# Designing a minibinder against a clostridial response regulator

One isoleucine on a strand of the target offers the binder two kinds of contact: a backbone for hydrogen bonding and a side chain for packing. The target is a two-component response regulator from Clostridia, possibly a single domain of it, and the binder has 72 residues. Every structure and effect on binding described here comes from computation rather than experiment.

Target sequence: MKINIEEIEGFGETEINIKCKSISAEILEFINEYKLLDTRLWGVLDKESYILNPIDIYYIETIDNKVFAYTSNNVYEISHKLYVLEKMLPSKYFFRASKSMIINISKIVSIKSLLNGKIQANLDNNEKVIISRANVILFKEKLGVNKRYE

Starting binder: QKLRPGETLAELFEKEMEVADEQGLLPAYFNPPPDEDDEAPENLSPEEKAIRRKRRERRNKPHPEYAHLPNQ

Here is the predicted structure of the unmutated complex.
């Protein structure tokens, strides 16, 4: 692999250009990891602004037209709508679990089928989140499960 | 189902689907009614309501330096 870096005085926003014969799984993995490290969100807690790293976010919820990001210890209000966050956050780690929630699937330590057809996911901070029935098929696809359930 | 060391989330999902199959839940997952609102209050189990209540408490938690004070 050949890496070229050019420093240009007065250049605008930094660019990464990848030239390849085809988009490999390795290239996609690099892009996802870069997006995880590069994406920063501003969150508000007690009227103070904080930079949030997506790796620290467990889930994001919309309630009463407000959006909250939940970390291990704190809850922050953020300004982005869920549909924006869904595109902005690295898709390897974040999954739209319902119309009101995005979860960080890297935080899942267990799952449980509920009798009403939903899936409960338990996170490594002992919190619980729900995957709605409409999103179970998408969750299967997200995980790369090829088995058919019909 | 609990994630074991070295196990992928895909493997965990497959194990849980075997349990769900035994319970007759697979049609609800893979042929759901398209117009059902899973988040409507009438569609929430008591367990789900408890989860949402705990989440609301996290959102409304007093500032840490006042966490031991009585509510006002």
């Amino acid at each position: 692999m050949k890496i070229n870096i050019e420093e240009i005085e007065g250049f605008g926003e930094t660019e990464i250009n990848i030239k390849c014969k085809s988009i490999s799984a390795e290239i996609l993995e690099f892009i996802n990891e870069y997006k995880l490290l590069d994406t920063r969100l501003w969150g508000v807690l007690d009227k103070e602004s904080y930079i949030l790293n997506p790796i620290d976010i467990y889930y994001i919820e919309t309630i009463d037209n407000k959006v909250f990001a939940y970390t291990s210890n704190n809850v922050y209000e953020i300004s982005h709508k869920l549909y924006v966050l869904e595109k902005m956050l690295p898709s390897k780690y974040f999954f739209r679990a319902s119309k009101s929630m995005i979860i960080n699937i890297s935080k899942i330590v267990s799952i449980k089928s509920l009798l009403n057809g939903k899936i409960q996911a338990n996170l490594d901070n002992n919190e619980k989140v729900i995957i709605s029935r409409a999103n179970v098929i998408l969750f299967k696809e997200k995980l790369g499960v090829n088995k058919r359930y019909e | 189902q609990k994630l074991r060391p070295g196990e992928t989330l895909a493997e965990l999902f497959e194990k849980e689907m075997e349990v769900a199959d035994e319970q007759g839940l697979l049609p609800a997952y893979f042929n759901p009614p398209p117009d059902e609102d899973d988040e409507a209050p009438e569609n929430l189990s008591p367990e789900e309501k408890a989860i949402r209540r705990k989440r609301r408490e996290r959102r409304n938690k007093p500032h840490p330096e006042y966490a031991h004070l009585p509510n006002q």

The binder's first helix lies against that isoleucine, Ile111, its second reaches target Val136, and its third crosses the strands bearing target Glu61 and Tyr70. Each trial modifies the working design, the best one so far.

## 1. E36W and P62F

Binder Glu36, in a loop, forms a salt bridge with target Arg133, while Pro62 in helix 3 makes no steady contact. The E36W/P62F variant is predicted to bind more favorably than the starting binder and becomes the working design. Trp36 rests against Arg133, and Phe62 meets target Leu45, Asn74 and Val75. Added packing or removal of a helix-straining proline could explain the gain.

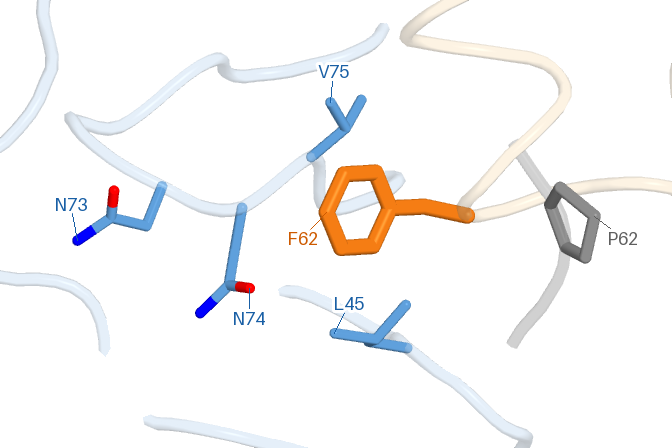
P62F near target Leu45, Asn74 and Val75, with the old binder overlaid on the new pose (old side chain gray, new orange, target residues blue). These views use one predicted model apiece and draw its polar contacts as dashes; the description keeps to bonds found in a majority of the models.

## 2. F13L and Y66N

Binder Phe13, in helix 1, fills a largely hydrophobic pocket including target Ile111, Ile119, Val136, Phe139 and Leu143. Loop residue Tyr66 touches target Lys66 and Phe68 and hydrogen-bonds to Glu77. Together, F13L and Y66N are predicted to disfavor binding. Leu13 misses Ile119 and Val136, and Asn66 keeps only Lys66, so either smaller side chain may be responsible.

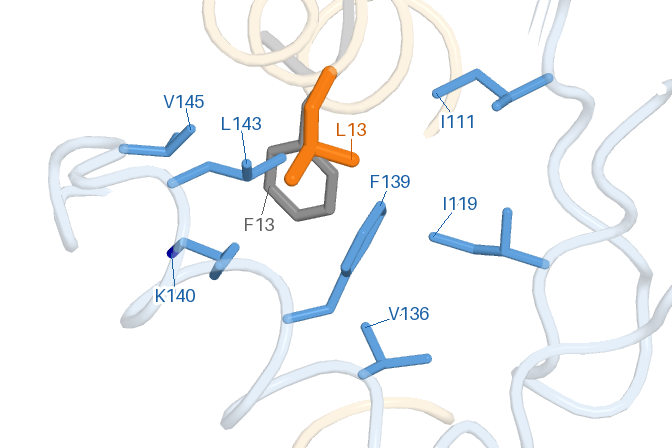
F13L among target Ile111, Ile119, Val136 and Phe139.

## 3. R58T

Binder Arg58, in helix 3, forms a salt bridge with target Glu127 and hydrogen-bonds to the backbone of Thr71 and Ser72. The modelled R58T interface is about as good as the working design's, and the substitution is not kept. Thr58 only grazes target Tyr70 and Val75. The lost polar contacts may barely repay the cost of displacing water.

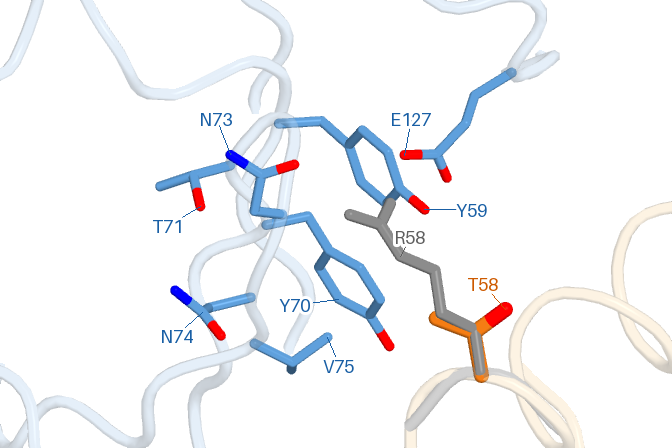
R58T near target Thr71, Val75 and Glu127.

## 4. F30L and E48T

Binder Phe30, in helix 2, contacts target Ile137 and Tyr149; Glu48, in helix 3, pairs with target Lys118. F30L and E48T together are expected to compromise binding. Leu30 exchanges Ile137 for target Glu150, and Thr48 loses the salt bridge. Poorer hydrophobic cover and lost charge pairing are both plausible causes.

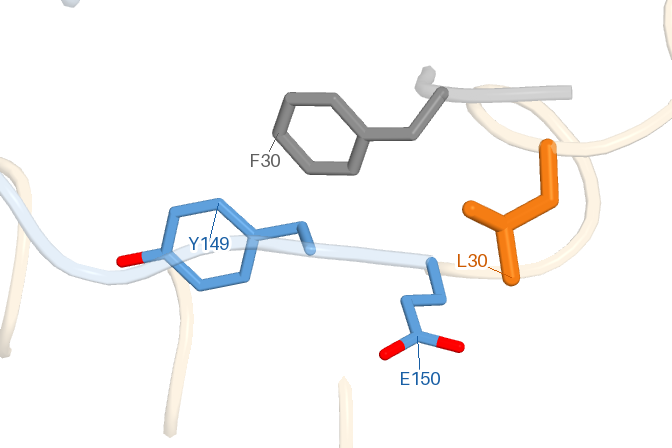
F30L beside target Tyr149 and Glu150, with the old binder overlaid on the new pose.

## 5. I51Y and F62L

In helix 3, binder Ile51 lies against target Gln120, Lys128 and Ile130, and Phe62 against Leu45, Asn74 and Val75. The I51Y/F62L variant is predicted to bind less favorably than the working design. Tyr51 adds a hydrogen bond to Gln120, while Leu62 loses Leu45. The new bond does not rescue the pair, but which substitution is costly remains unclear.

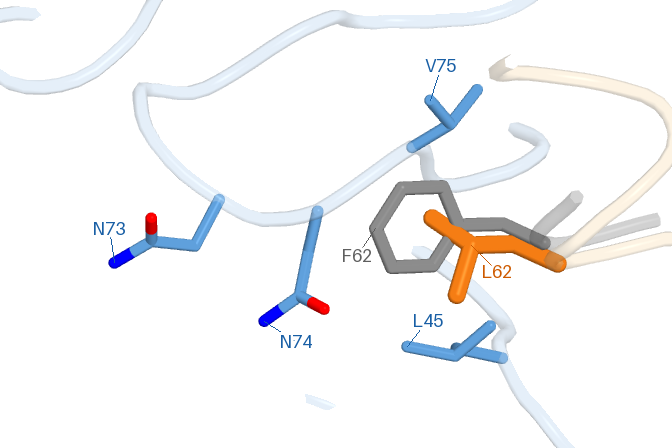
F62L beside target Leu45, Asn74 and Val75.

## 6. Q1P and L69A

Binder Gln1 makes a backbone hydrogen bond with target Ile111, and Leu69, in the final loop, covers target Ile63, Asp64 and Phe68. Applied together, Q1P and L69A are expected to disfavor binding. Pro1 preserves the bond, but Ala69 has no steady contact, making lost hydrophobic packing the likelier cause.

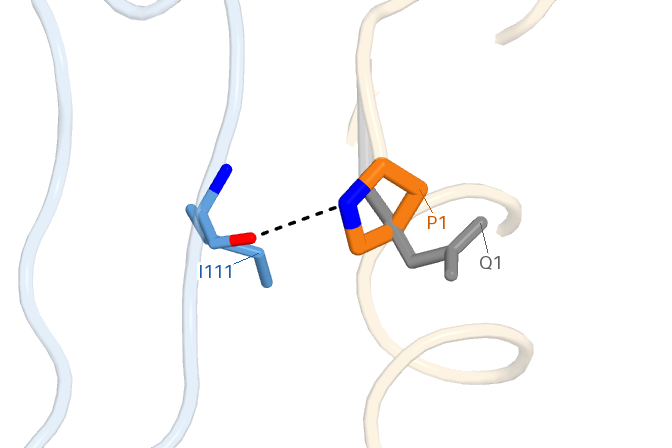
Q1P beside target Ile111.

## 7. F13Y and H63K

Binder Phe13 occupies the pocket, and loop residue His63 touches target Leu45, Phe68 and Val75. The predicted F13Y/H63K interface roughly equals that of the working design, which stays unchanged. Tyr13 keeps every pocket contact except Val136. Lys63 retains Phe68 and Val75 and hydrogen-bonds to the target's Val44 backbone. Both may be tolerated, or their effects may cancel.

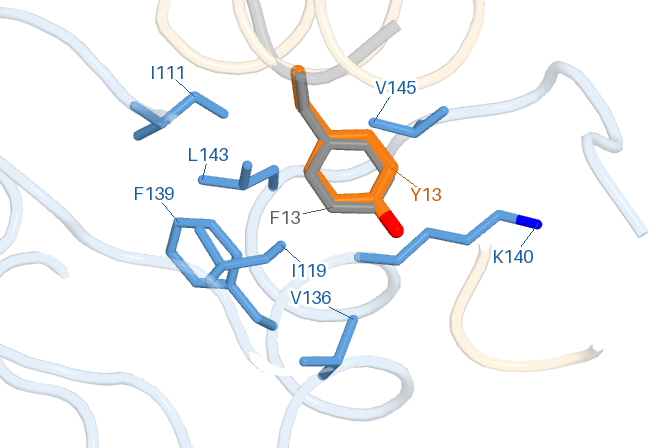
F13Y among target Ile111, Val136, Phe139 and Leu143.

## 8. N43Y and Y66I

Binder loop residue Asn43 hydrogen-bonds through its backbone to target Asn116 and Lys118, and Tyr66 bonds to target Glu77. With N43Y and Y66I, binding would be expected to suffer. Tyr43 keeps only the Lys118 bond, while Ile66 still touches target Lys66 and Phe68 but loses Glu77. Both replacements of Tyr66 forfeit that bond, suggesting it matters, although neither is tested alone.

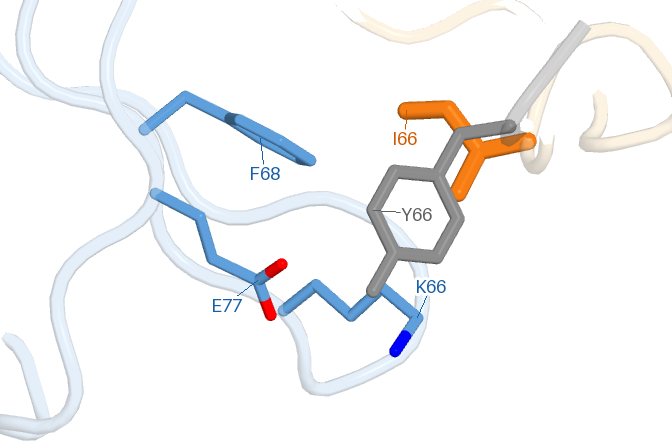
Y66I near target Lys66, Phe68 and Glu77.

## 9. L3Y and L69E

Binder Leu3, in the opening loop, pairs its backbone with target Val109, and Leu69 covers target Ile63, Asp64 and Phe68. The L3Y/L69E variant is computed to bind less favorably than the working design. Tyr3 keeps the pairing and adds target Ile108. Glu69 gives up its packing and brings a negative charge near Asp64, the more evident liability.

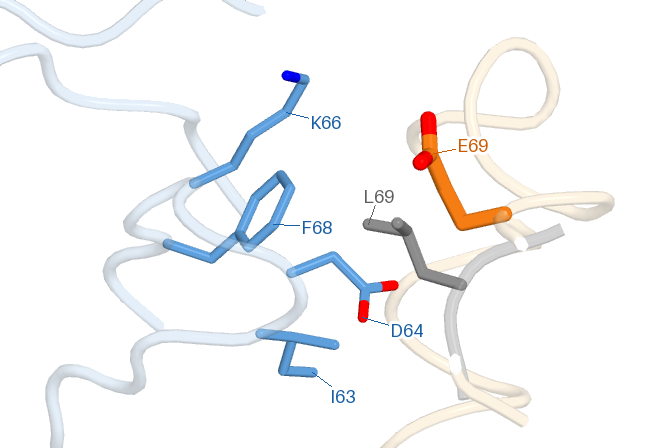
L69E near target Ile63, Asp64 and Phe68.

## 10. F13V and H63Y

Binder Phe13 fills the pocket, while His63 hydrogen-bonds to the backbone of target Val75. The combination of F13V and H63Y is predicted to disfavor binding. Tyr63 adds bonds to the target backbone at Val44 and Glu77, but Val13 loses target Ile119, Val136 and Lys140. As with leucine, an underfilled pocket is a reasonable explanation.

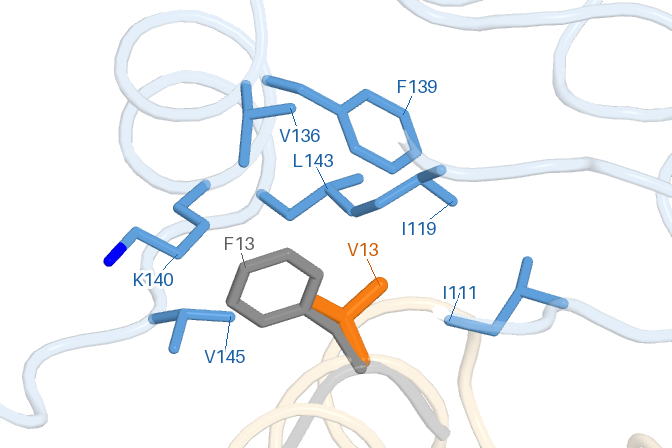
F13V among target Ile111, Ile119, Val136 and Lys140.

## 11. R55I

Binder Arg55, in helix 3, forms a salt bridge with target Glu61 and lies against Tyr59, Tyr70 and Met101. The computed R55I interface is about as favorable as the working design's, so arginine stays. Ile55 contacts only the two tyrosines, suggesting that nonpolar packing can stand in for the charge pair.

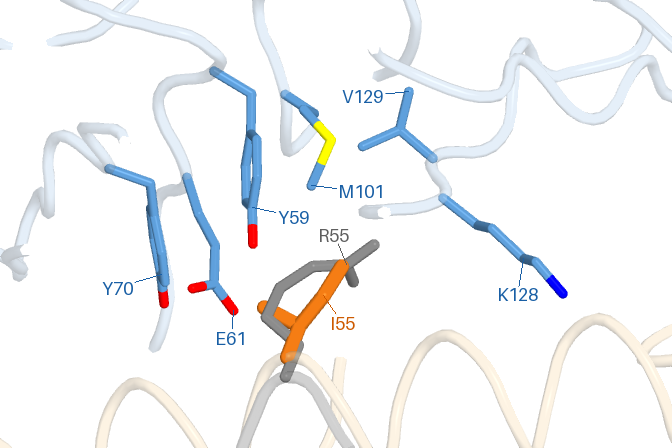
R55I near target Tyr59, Glu61 and Tyr70.

## 12. W36E and F62A

Binder Trp36 rests on target Arg133, and Phe62 on Leu45, Asn74 and Val75. W36E and F62A together are expected to leave binding much as it is, and they are not adopted. Glu36 restores the original salt bridge, while Ala62 touches only Val75. Since neither aromatic ring is present, the gain in trial 1 may owe much to removing proline from helix 3.

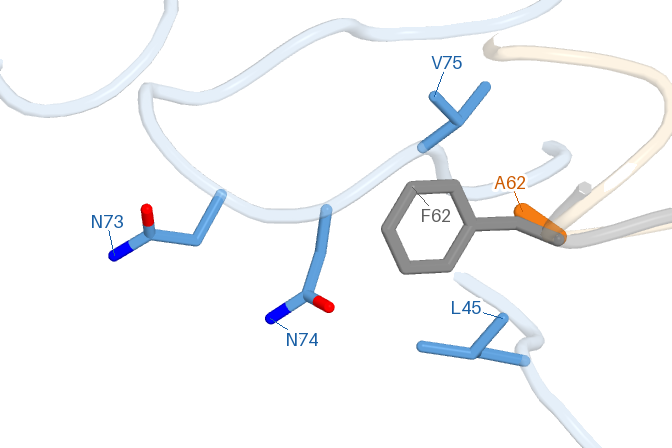
F62A near target Leu45, Asn74 and Val75.

## 13. P33A

Binder loop residue Pro33 only brushes target Arg133. The P33A variant is predicted to bind about as favorably as the working design, which is retained. Ala33 makes no steady contact, consistent with a peripheral position that has little to lose.

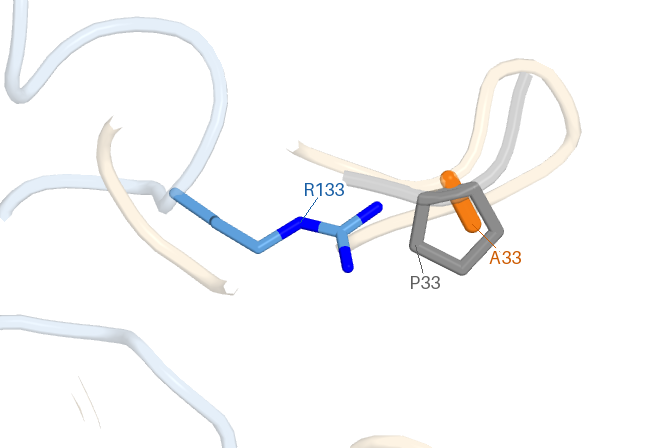
P33A near target Arg133.

## 14. Y29L

Binder Tyr29, in helix 2, hydrogen-bonds to target Ser113 and the Lys118 backbone, and contacts Gly117, Ile119 and Val136. Y29L is predicted to favor binding and joins the working design. Leu29 loses both bonds but keeps the latter three contacts. Binder Leu25 now reaches Ser113 and Phe30 reaches Val136, although Phe13 loses Ile119 and Val136. The smaller, nonpolar side chain may let helix 2 settle more comfortably.

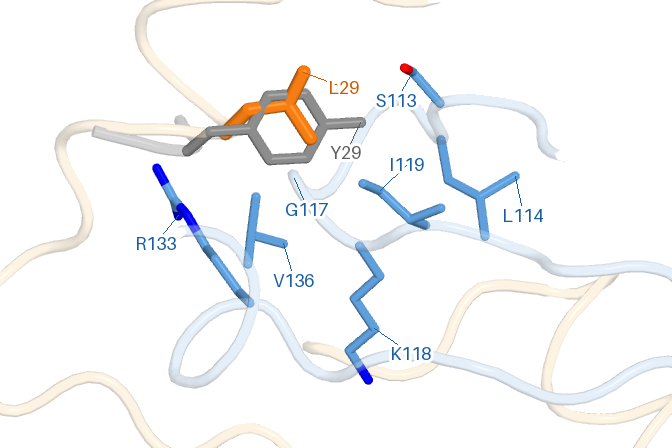
Y29L among target Ser113, Gly117, Ile119 and Val136.

## 15. E16A and S45T

Binder Glu16, in helix 1, lies along target Ile111 and Lys112 and hydrogen-bonds to both the side chain and backbone of Ser113. Loop residue Ser45 scarcely reaches target Asn116. The modelled E16A/S45T interface is far worse than the working design's. Thr45 gains contact with Asn116, whereas Ala16 keeps only Ile111. Losing the bonds to Ser113 is the likelier cause, though it is not isolated.

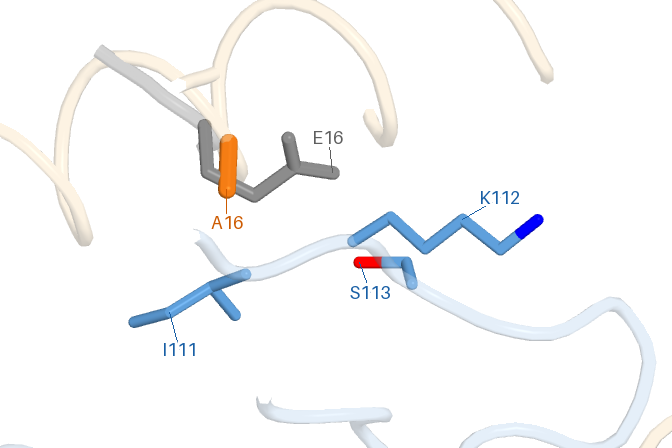
E16A beside target Ile111, Lys112 and Ser113.

## 16. L9R and E48Q

Binder Leu9, in helix 1, nestles against target Ile105, Ile108 and Leu143, and Glu48 pairs with target Lys118. Introducing L9R and E48Q would be expected to impair binding. Arg9 bonds to the target backbone but loses Leu143; Gln48 trades the salt bridge for a hydrogen bond to target Asn116. A charge on a hydrophobic patch or the lost ion pair could each be the cause.

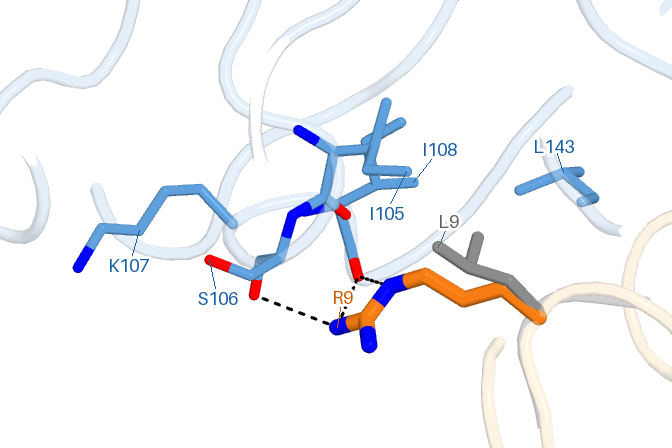
L9R near target Ile105, Ser106, Ile108 and Leu143.

## 17. F13Y and E14L

Binder Phe13 sits in the pocket, and its neighbor Glu14 touches target Val145. The F13Y/E14L variant is predicted to bind far less favorably than the working design. Tyr13 keeps the same partners, and Leu14 adds target Lys147, so their contacts do not explain the drop. Trial 7 casts suspicion on E14L, perhaps through lost negative charge near Lys147, but there F13Y had a different companion and preceded Y29L.

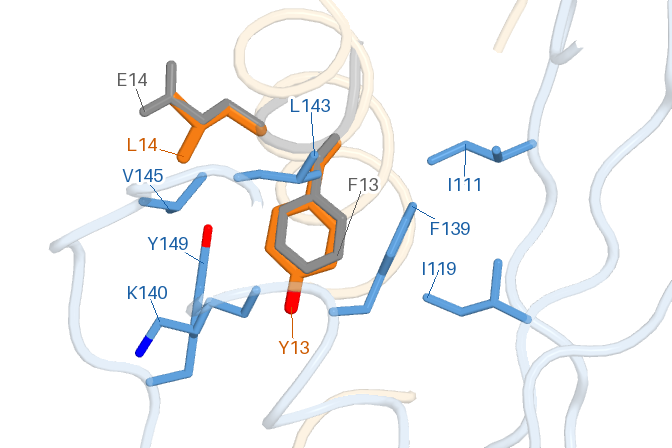
F13Y, made with E14L, among target Ile111, Phe139, Val145 and Tyr149.

## The resulting design and what the target favors

The best design comes from trial 14 and carries Y29L, E36W and P62F. Its interface is confidently modelled and predicted to be far better than the starting one.

Final binder: QKLRPGETLAELFEKEMEVADEQGLLPALFNPPPDWDDEAPENLSPEEKAIRRKRRERRNKFHPEYAHLPNQ

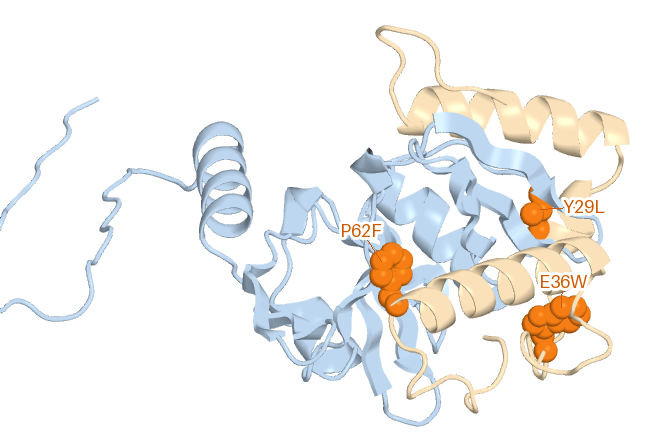
The final complex, with the target pale blue, the binder pale orange and side chains that differ from the start as orange spheres.

The predictions favor a binder anchored by helix 1, with an aromatic ring at position 13 in the pocket around target Ile111 and Phe139, leucine at 9, and glutamate at 16 bonding to target Ser113. Position 29 prefers leucine to tyrosine, the only gain traced to a single substitution. Paired substitutions also suggest keeping binder Glu14, Phe30, Glu48 opposite target Lys118, Tyr66 opposite target Glu77, and Leu69 over target Ile63 and Phe68.

Binder positions 33, 55 and 58 each tolerate the replacement tried, and 36 and 62 appear not to require aromatic rings. The predictions argue against proline at 62, smaller aliphatic residues at 13, a truncated side chain at 16, and charges on the hydrophobic patches facing 9 and 69.